# Antibody Fv variants against a Sneathiella DUF1971 domain-containing protein

Target, a DUF1971 domain-containing protein from Sneathiella: MADPFQNLTKYSETPVFTEKSVPKSLQAAHSTKPGVWGKLCVLTGGLEFVLEAPVPVATFIQSGNHAVIEPTVRHHVQVTQPVTFKVEFYRG

Starting Fv, with heavy chain (HC) and light chain (LC) each numbered sequentially: VH: EVQLQQSGTVLARPGASVKMSCKASGYEFKDYAIHWVKQRPGQGLEWIGTIDLLIRYISYNQKFKGKAKLTAVTSASTAYMEVSSLTNEDSAVYYCTRETFFGEISFEYWGQGTSVTVSS VL: DVLMTQTPLSLPVSLGDQASISCRSSQSLLYSNGENYLEWYLQKPGQSPKLLIYKASNRLSGVPDRFSGSGSGTDFTLKISRVEAEDLGVYYCFQTAYEYTFGGGTKLEIK

Co-folded model of the target and the binder:
Amino acid sequence: MADPFQNLTKYSETPVFTEKSVPKSLQAAHSTKPGVWGKLCVLTGGLEFVLEAPVPVATFIQSGNHAVIEPTVRHHVQVTQPVTFKVEFYRG
Amino acid sequence: EVQLQQSGTVLARPGASVKMSCKASGYEFKDYAIHWVKQRPGQGLEWIGTIDLLIRYISYNQKFKGKAKLTAVTSASTAYMEVSSLTNEDSAVYYCTRETFFGEISFEYWGQGTSVTVSS
Amino acid sequence: DVLMTQTPLSLPVSLGDQASISCRSSQSLLYSNGENYLEWYLQKPGQSPKLLIYKASNRLSGVPDRFSGSGSGTDFTLKISRVEAEDLGVYYCFQTAYEYTFGGGTKLEIK
Repeated sequence: MADPFQNLTKYSETPVFTEKSVPKSLQAAHSTKPGVWGKLCVLTGGLEFVLEAPVPVATFIQSGNHAVIEPTVRHHVQVTQPVTFKVEFYRG
Repeated sequence: EVQLQQSGTVLARPGASVKMSCKASGYEFKDYAIHWVKQRPGQGLEWIGTIDLLIRYISYNQKFKGKAKLTAVTSASTAYMEVSSLTNEDSAVYYCTRETFFGEISFEYWGQGTSVTVSS
Repeated sequence: DVLMTQTPLSLPVSLGDQASISCRSSQSLLYSNGENYLEWYLQKPGQSPKLLIYKASNRLSGVPDRFSGSGSGTDFTLKISRVEAEDLGVYYCFQTAYEYTFGGGTKLEIK
């Protein structure tokens, strides 16, 4: 299992979000631009990370784990319980 | 409704600086990016740079590094651009426009533009 | 930097004509997901630019179906099937696959 971030450079990150502060844009289907990878890091609690295509797949991400946001892949989060998380952004 | 209201026309002397503003309303300012675009009279559009408040990142077109400086005040929902060391080449209309970092489209909402005229 | 070249620079038309505007990029805008990261904007006299087409061929909501975008890779076309007075202005192509760049513009005007 390859680590997609191993040959990438982190260049930015969001603030820590909570279930009350998560942006609406993260909760509707969206994507990053070409070449931009995201690492969605759950710090406390958990959330659902939903990949949209070709068949929607939801994965529950708990504290200490992360989801991979591949460039241009449509996704969103569903927040139904207390959580803190951030997104780190990487590029080559 | 999303609106970007830009500051008024500026008449300036060569060598001075101008700081213009872009006040946002109708959305959560800190969750989006503001981009700036230059248009000289009778000419095309040039992308200057971005200040992305969601990912806390600032990036410039290489041509404008050292010429333009982007800042924002989140509590005032306002982005700023300062253009320094003005010359006649800086006479232009400057637009701000919004982009979601996670969007499939780029510049759906634009300010009305700020006209800057540099003359001796 | 990706160079975006539009032709023609000026396109005189009569109302009701079909118009065709070309955009060529110095690098392919086709990404591995099969999408072309190319947009079309219209700037009417005295106004801010308005987005018409995204990802080469998708019309933004509210854009009339007389506008169509096509092409892939390095060569793109915007067509207007029947030009109306409200369509007059300058059209710009715009790429987002790399550091953002606009084309030089094509002025659509009444002859």

All structures and changes in binding described here are computed predictions, and none has been measured.

## CDR-H3 and the light-chain loops

Design 1 combines HC T100D/I105T with LC L30Q. HC T100 only grazes target S25, and the other two residues have no steady contact. It ranks better than the start and becomes the working design. HC D100 still grazes target S25, both new HC residues brush target K33, and HC F102 loses a backbone hydrogen bond to target S31. An acid near the lysine may help, though such faint contacts explain little.

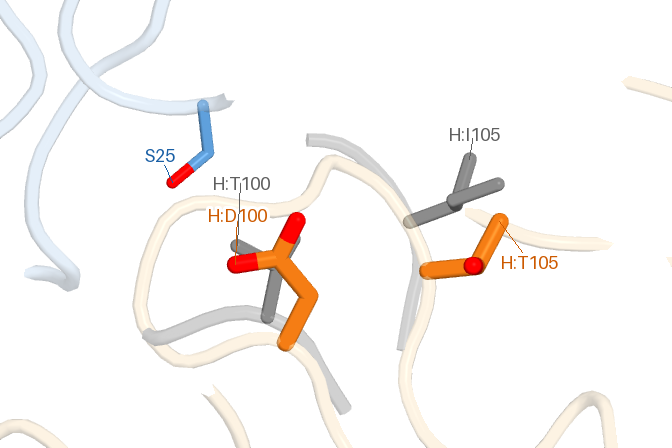
HC T100D/I105T near target S25, with old side chains gray, new ones orange and target residues blue. These views use one predicted model apiece and draw its polar contacts as dashes; the text counts only contacts that most of the models share.

Design 2 makes LC S32N/L60F/A97L, at positions with no steady hold on the target. It ranks far better, and all three changes are carried forward. LC L97 now rests against target P34, and HC F101 gains packing against target K33, while LC N32 and F60 make no lasting contact. Leucine plausibly fills space beside the proline that alanine cannot reach, but its contribution is not isolated.

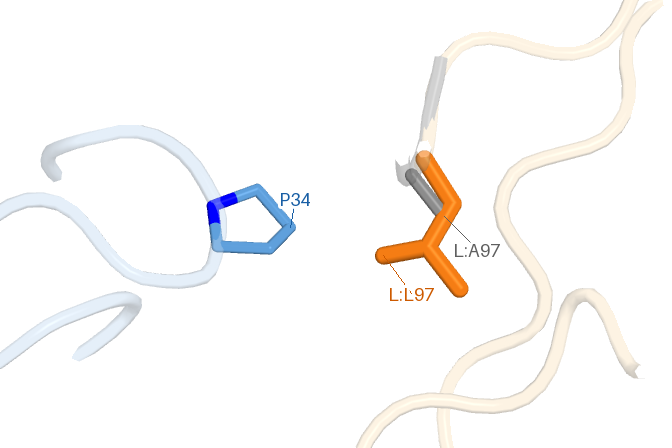
LC A97L beside target P34.

Design 3 joins HC F101H to LC Y31F/Y37P. HC F101 lies against target K33 and F89, and its backbone hydrogen-bonds to that lysine. LC Y31 covers target P34, P71 and T72 and bonds to the backbone of target G35, while LC Y37 also meets target P34. The result ranks far worse than the working design, and no reliable binding mode emerges. The lost hydroxyl, the more polar histidine and the backbone constraint of proline could each contribute.

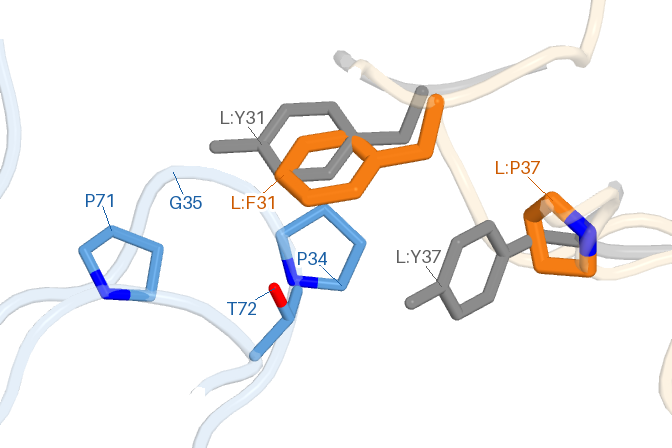
LC Y31F/Y37P, overlaid on the earlier design's pose, with target P34, G35, P71 and T72.

## CDR-H2 and the tip of CDR-H3

Design 4 carries HC I55D/F102P and LC Y37F. HC I55 touches target F89 and shares a backbone hydrogen bond with target E13. HC F102 nestles among target L26, H30, T32 and F89, and LC Y37 flanks target P34. This design ranks far worse. HC P102 reaches only target A29, and HC R56 loses its salt bridge to target E13. HC D55 bonds to target S12 and still meets target F89, and LC F37 keeps its proline contact. Removing hydrophobic side chains around target F89 probably shifts the heavy chain.

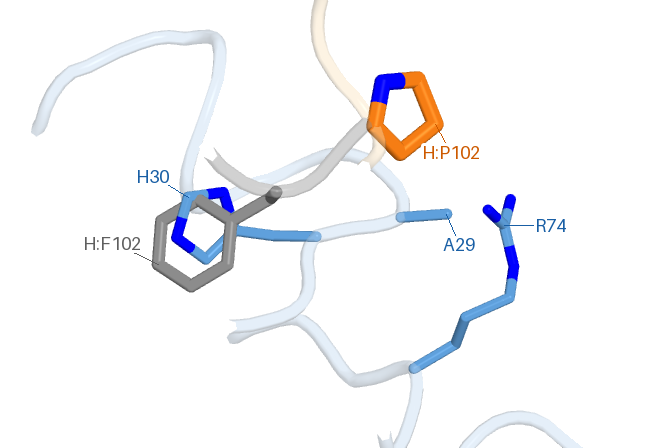
HC F102P with target A29, H30 and R74, the old binder overlaid on the new pose.

In design 5, HC R56K/E104W accompanies LC L97Y. HC R56 forms a salt bridge with target E13, bonds to the backbone of target E13 and T14, and leans on target P15. HC E104 pairs with target R74, and LC L97 touches target P34. The combination ranks far worse. HC K56 holds no steady contact and HC W104 merely brushes target S31, although LC Y97 stays on the proline. The lost salt bridges are a likely cost, and lysine, despite its charge, lacks arginine's broad array of hydrogen-bond donors.

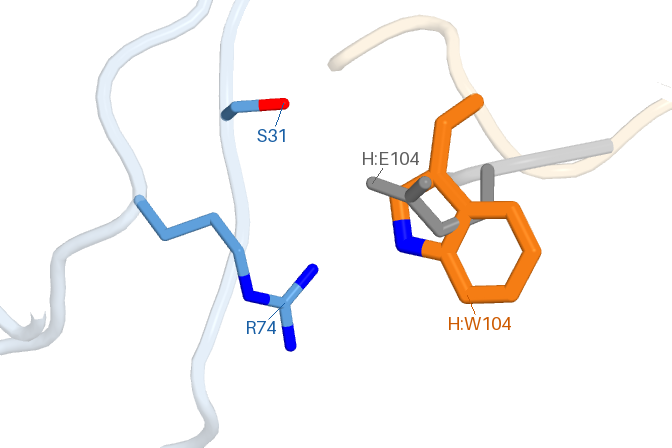
HC E104W with target S31 and R74.

Design 6 is HC L54T/R56M/F102T, replacing the leucine on target F17, the arginine on target E13 to P15, and the phenylalanine beside target L26 and F89. It ranks far worse. HC T54 only skims target T14 and P15, HC M56 keeps just the contact with target P15, and HC T102 offers a backbone hydrogen bond to target S31. HC F101 also leaves target K33 and F89. The new side chains appear to replace neither the hydrophobic bulk nor the arginine's polar bonds.

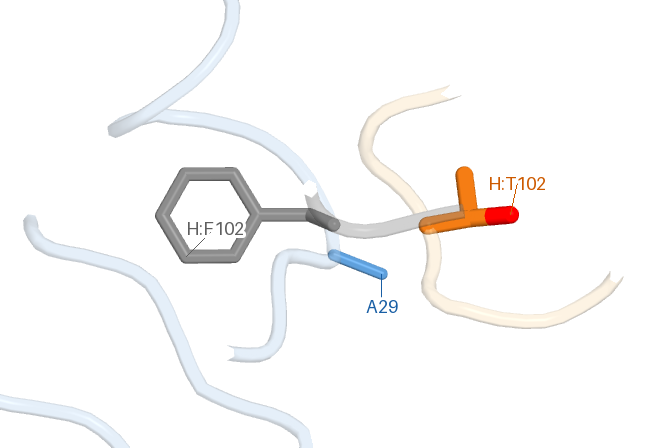
HC F102T with target A29, the old binder overlaid on the new pose.

## CDR-L1 at target T72

Design 7 makes the single change LC N33Y, where asparagine sits against target T72 and hydrogen-bonds to it. It ranks worse. The tyrosine scarcely reaches target T72 and V73, and HC R56 loses its polar bonds to target E13 and T14. A short amide seems to suit the threonine, whereas a larger side chain may nudge the whole Fv out of register.

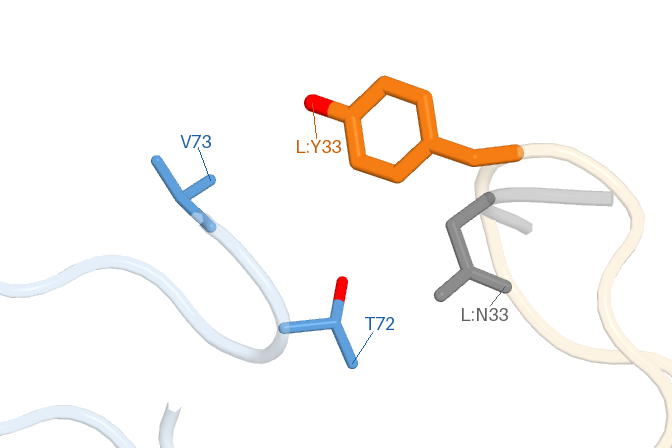
LC N33Y with target T72 and V73.

## Contacts around target F17, K33 and P34

Design 8 pairs HC L54R/D100V with LC Y37F. HC L54 contacts target F17, HC D100 lightly touches target S25 and K33, and LC Y37 adjoins target P34. Ranking far worse, the variant cannot be placed on the target with confidence. Exchanging a hydrophobic contact for a charged side chain may be costly, but there are no dependable contacts to separate the three changes.

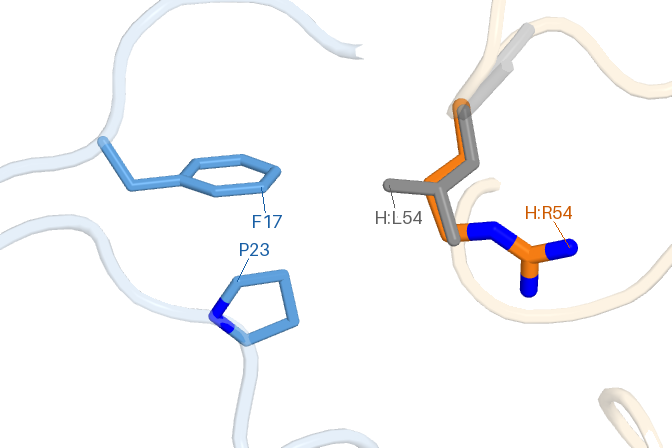
HC L54R with target F17 and P23.

Design 9, HC L54Q/E99V/F101Y, alters the leucine on target F17, the glutamate salt-bridged to target K33, and the ring against target K33 and F89. It too ranks far worse, with an uncertain pose. Valine cannot balance the lysine's charge, and the other changes add polarity at nonpolar contacts, so several explanations are plausible.

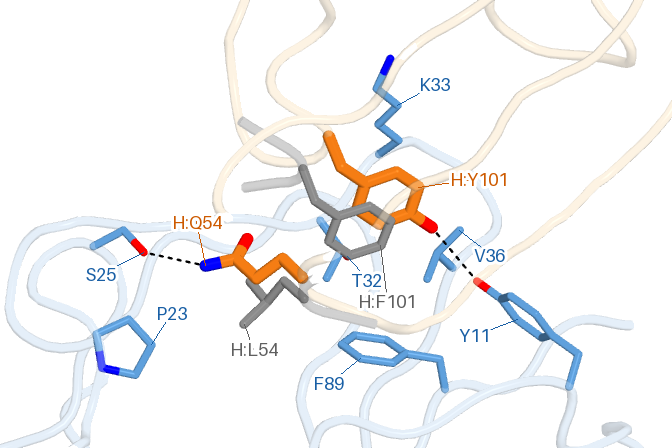
HC L54Q/F101Y with target Y11, P23, S25, T32, K33, V36 and F89.

Design 10 brings together HC L54T/F101E and LC Y31F. The outgoing HC residues meet target F17, K33 and F89, while the LC tyrosine spans target P34, P71 and T72 and bonds to target G35. The design ranks far worse and yields no trustworthy arrangement. Glutamate could in principle pair with target K33, but it is probably a poor neighbour for target F89. The smaller threonine and the missing hydroxyl may add to the loss.

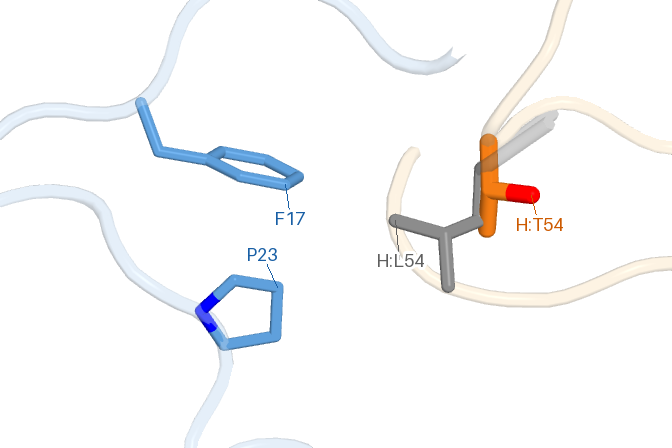
HC L54T, overlaid on the earlier design's pose, with target F17 and P23.

Design 11 introduces HC E104M and LC Y31W/Y37V. The glutamate pairs with target R74, and both tyrosines border target P34. This set ranks far worse. HC M104 has no steady partner, and LC V37 hardly reaches the proline. LC W31 covers target P34, G35, P71 and T72 but lacks the tyrosine's hydrogen bond. A larger ring, even with a new bond from the HC G103 backbone to target K33, apparently cannot offset these losses.

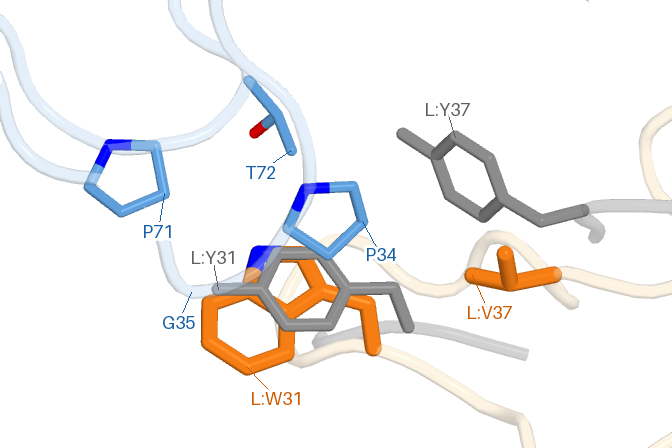
LC Y31W/Y37V with target P34, G35, P71 and T72.

## CDR-H2 along the target strand

Design 12 changes only HC Y57R. The tyrosine lies along target Y11 and S12 and hydrogen-bonds to target R91. The ranking is about the same, and the working design keeps tyrosine. HC R57 preserves the packing and bonds to the backbone of target Y11 instead, which suggests that another long side chain with a polar end can do similar work.

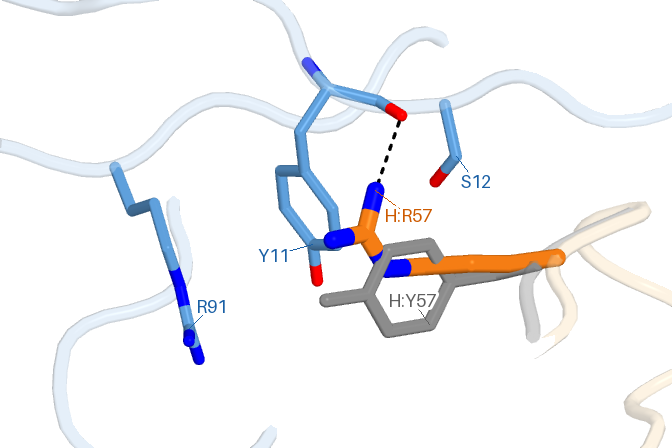
HC Y57R with target Y11, S12 and R91.

Design 13 combines HC I55L/D100E with LC Y31P. HC I55 engages target E13 and F89, HC D100 grazes target S25 and K33, and LC Y31 bridges the target loops bearing P34 and P71. It ranks far worse, leaving the binding mode unresolved. Both HC changes are chemically mild, so suspicion falls on the proline, which removes ring and hydroxyl, although its effect is not isolated.

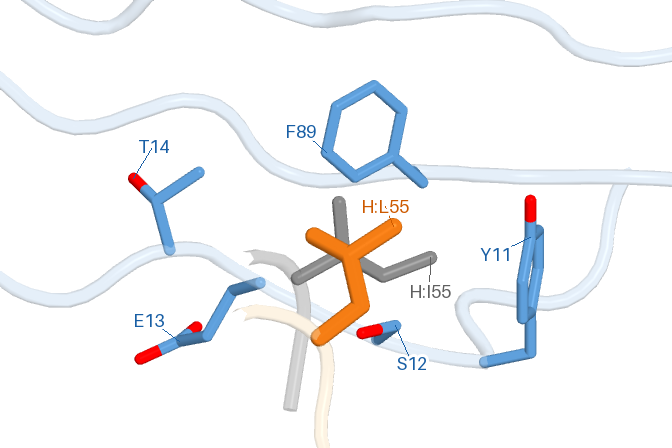
HC I55L with target Y11, S12, E13, T14 and F89.

## CDR-L1 and the target prolines

Design 14 makes LC Y31N alone, replacing the tyrosine that lies on target P34, P71 and T72 and bonds to the target G35 backbone. This one change ranks far worse. LC N31 makes no steady contact. The heavy chain also resettles, gaining contacts with target P15 and S25 while HC D31 leaves target P23 and HC R56 loses its bonds to target E13. The tyrosine therefore seems to anchor the overall pose, with a reach and flat surface that asparagine lacks.

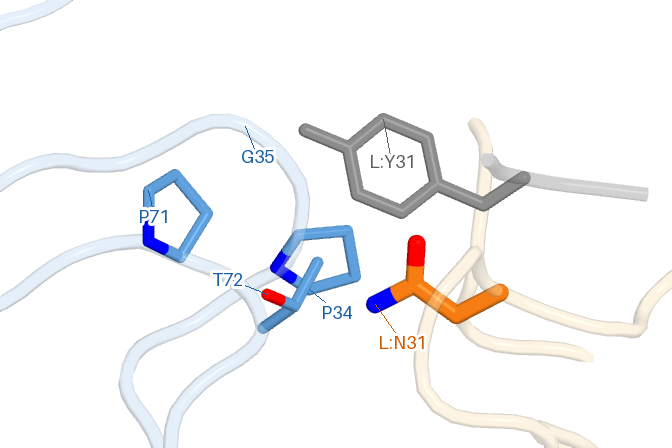
LC Y31N with target P34, G35, P71 and T72.

Design 15 has HC F101P and LC Y31T/N33M. HC F101 contacts target K33 and F89, LC Y31 covers target P34, P71 and T72, and LC N33 bonds to target T72. The variant ranks far worse. HC P101 disengages, LC T31 retains only target P34 and T72, and LC M33 just brushes the latter. LC K55 also comes close to the like-charged target R74. Lost aromatic packing and hydrogen bonds, perhaps with some repulsion, are the likely causes.

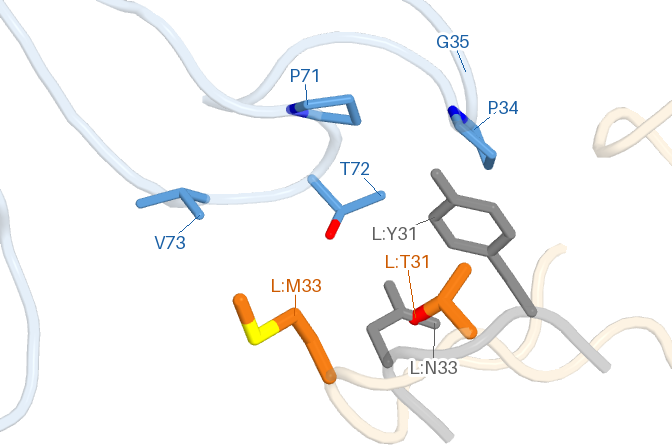
LC Y31T/N33M with target P34, G35, P71, T72 and V73.

## Contacts around target S25 and P34

Design 16 is HC D100W, at an aspartate that only skims target S25 and K33. It ranks better and becomes the working design. The tryptophan settles against target S25, in a helix. Its broad ring probably turns a marginal contact into useful packing, and a negative charge appears unnecessary here.

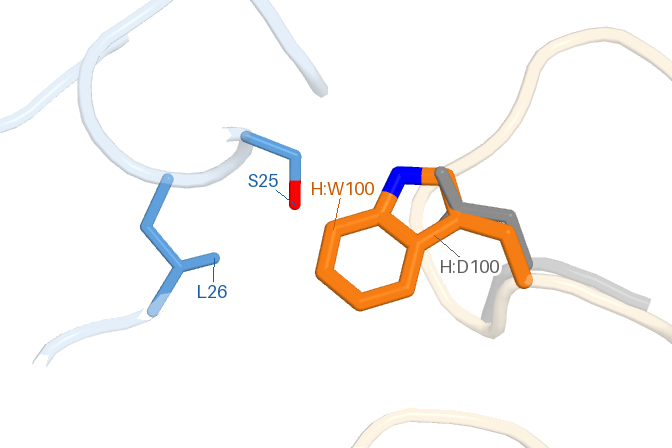
HC D100W with target S25 and L26.

Design 17 applies HC Y57I/W100Y and LC Y31L. HC Y57 contacts target Y11, S12 and R91, HC W100 rests on target S25, and LC Y31 engages target P34, G35, P71 and T72. It ranks far worse, with no dependable pose. The loss of LC Y31 may be enough, given design 14, but the smaller HC side chains could also matter.

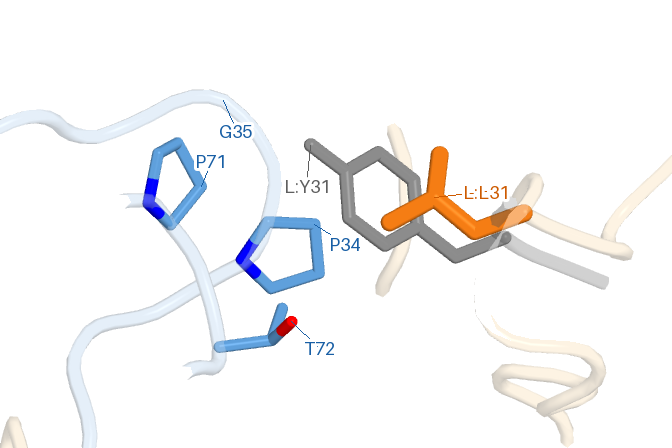
LC Y31L with target P34, G35, P71 and T72.

Design 18 makes LC L97Y alone, at the leucine touching target P34. It ranks about level with the working design, so leucine stays. The tyrosine still meets the proline, although HC F101 loses its hold on target K33 and LC Y31 its bond to target G35. The contacts do not explain why these losses cost so little. Either bulky side chain seems acceptable, which points to the HC changes as the likelier problem in design 5.

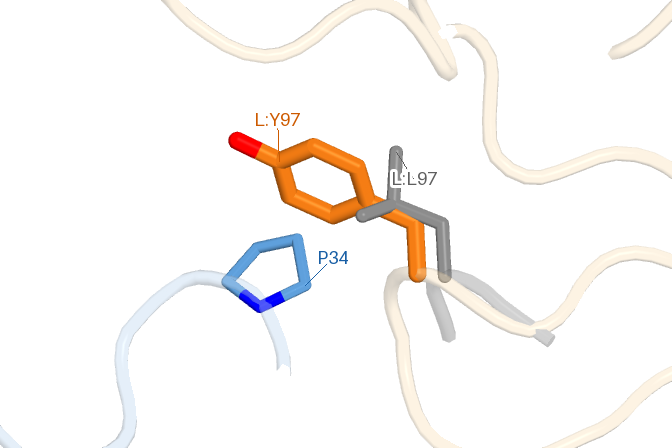
LC L97Y beside target P34.

## The whole interface

The best overall is design 16, which carries HC T100W/I105T and LC L30Q/S32N/L60F/A97L relative to the start. It ranks far better than the starting Fv, and its interface is predicted with confidence.

Its sequence is: VH: EVQLQQSGTVLARPGASVKMSCKASGYEFKDYAIHWVKQRPGQGLEWIGTIDLLIRYISYNQKFKGKAKLTAVTSASTAYMEVSSLTNEDSAVYYCTREWFFGETSFEYWGQGTSVTVSS VL: DVLMTQTPLSLPVSLGDQASISCRSSQSLQYNNGENYLEWYLQKPGQSPKLLIYKASNRFSGVPDRFSGSGSGTDFTLKISRVEAEDLGVYYCFQTLYEYTFGGGTKLEIK

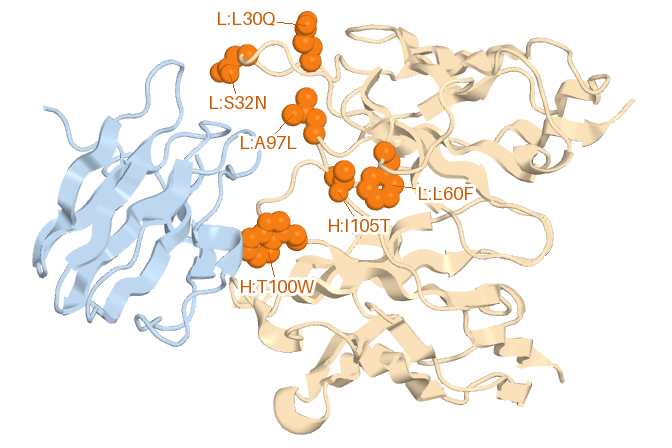
The final complex, with the target pale blue, the binder pale orange and side chains that differ from the start as orange spheres.

On the light chain, the predictions favor enclosing target P34. The clearest preference is tyrosine at LC 31, which combines ring packing with a hydrogen bond to the target G35 backbone. Every design replacing it ranks far worse, although only asparagine is tested alone. A small hydrogen-bonding residue at LC 33 suits target T72, and leucine or tyrosine serves at LC 97. LC Y37 completes the proline contact, with support only from combined changes.

On the heavy chain, the predictions favor tryptophan at HC 100 against target S25, and accept tyrosine or arginine at HC 57. Combined changes also suggest keeping hydrophobic HC L54 on target F17, and HC I55, F101 and F102 around target F89. Evidence of the same kind supports the charge pairs: HC R56 with target E13, HC E99 with target K33, and HC E104 with target R74.

Predicted binding tends to suffer in designs that put polar residues at these hydrophobic contacts, break the salt bridges, replace contacting aromatic residues with proline, or enlarge LC 33. The favored route preserves the established contacts and adds packing where the starting side chains barely reach the target or fall short of it.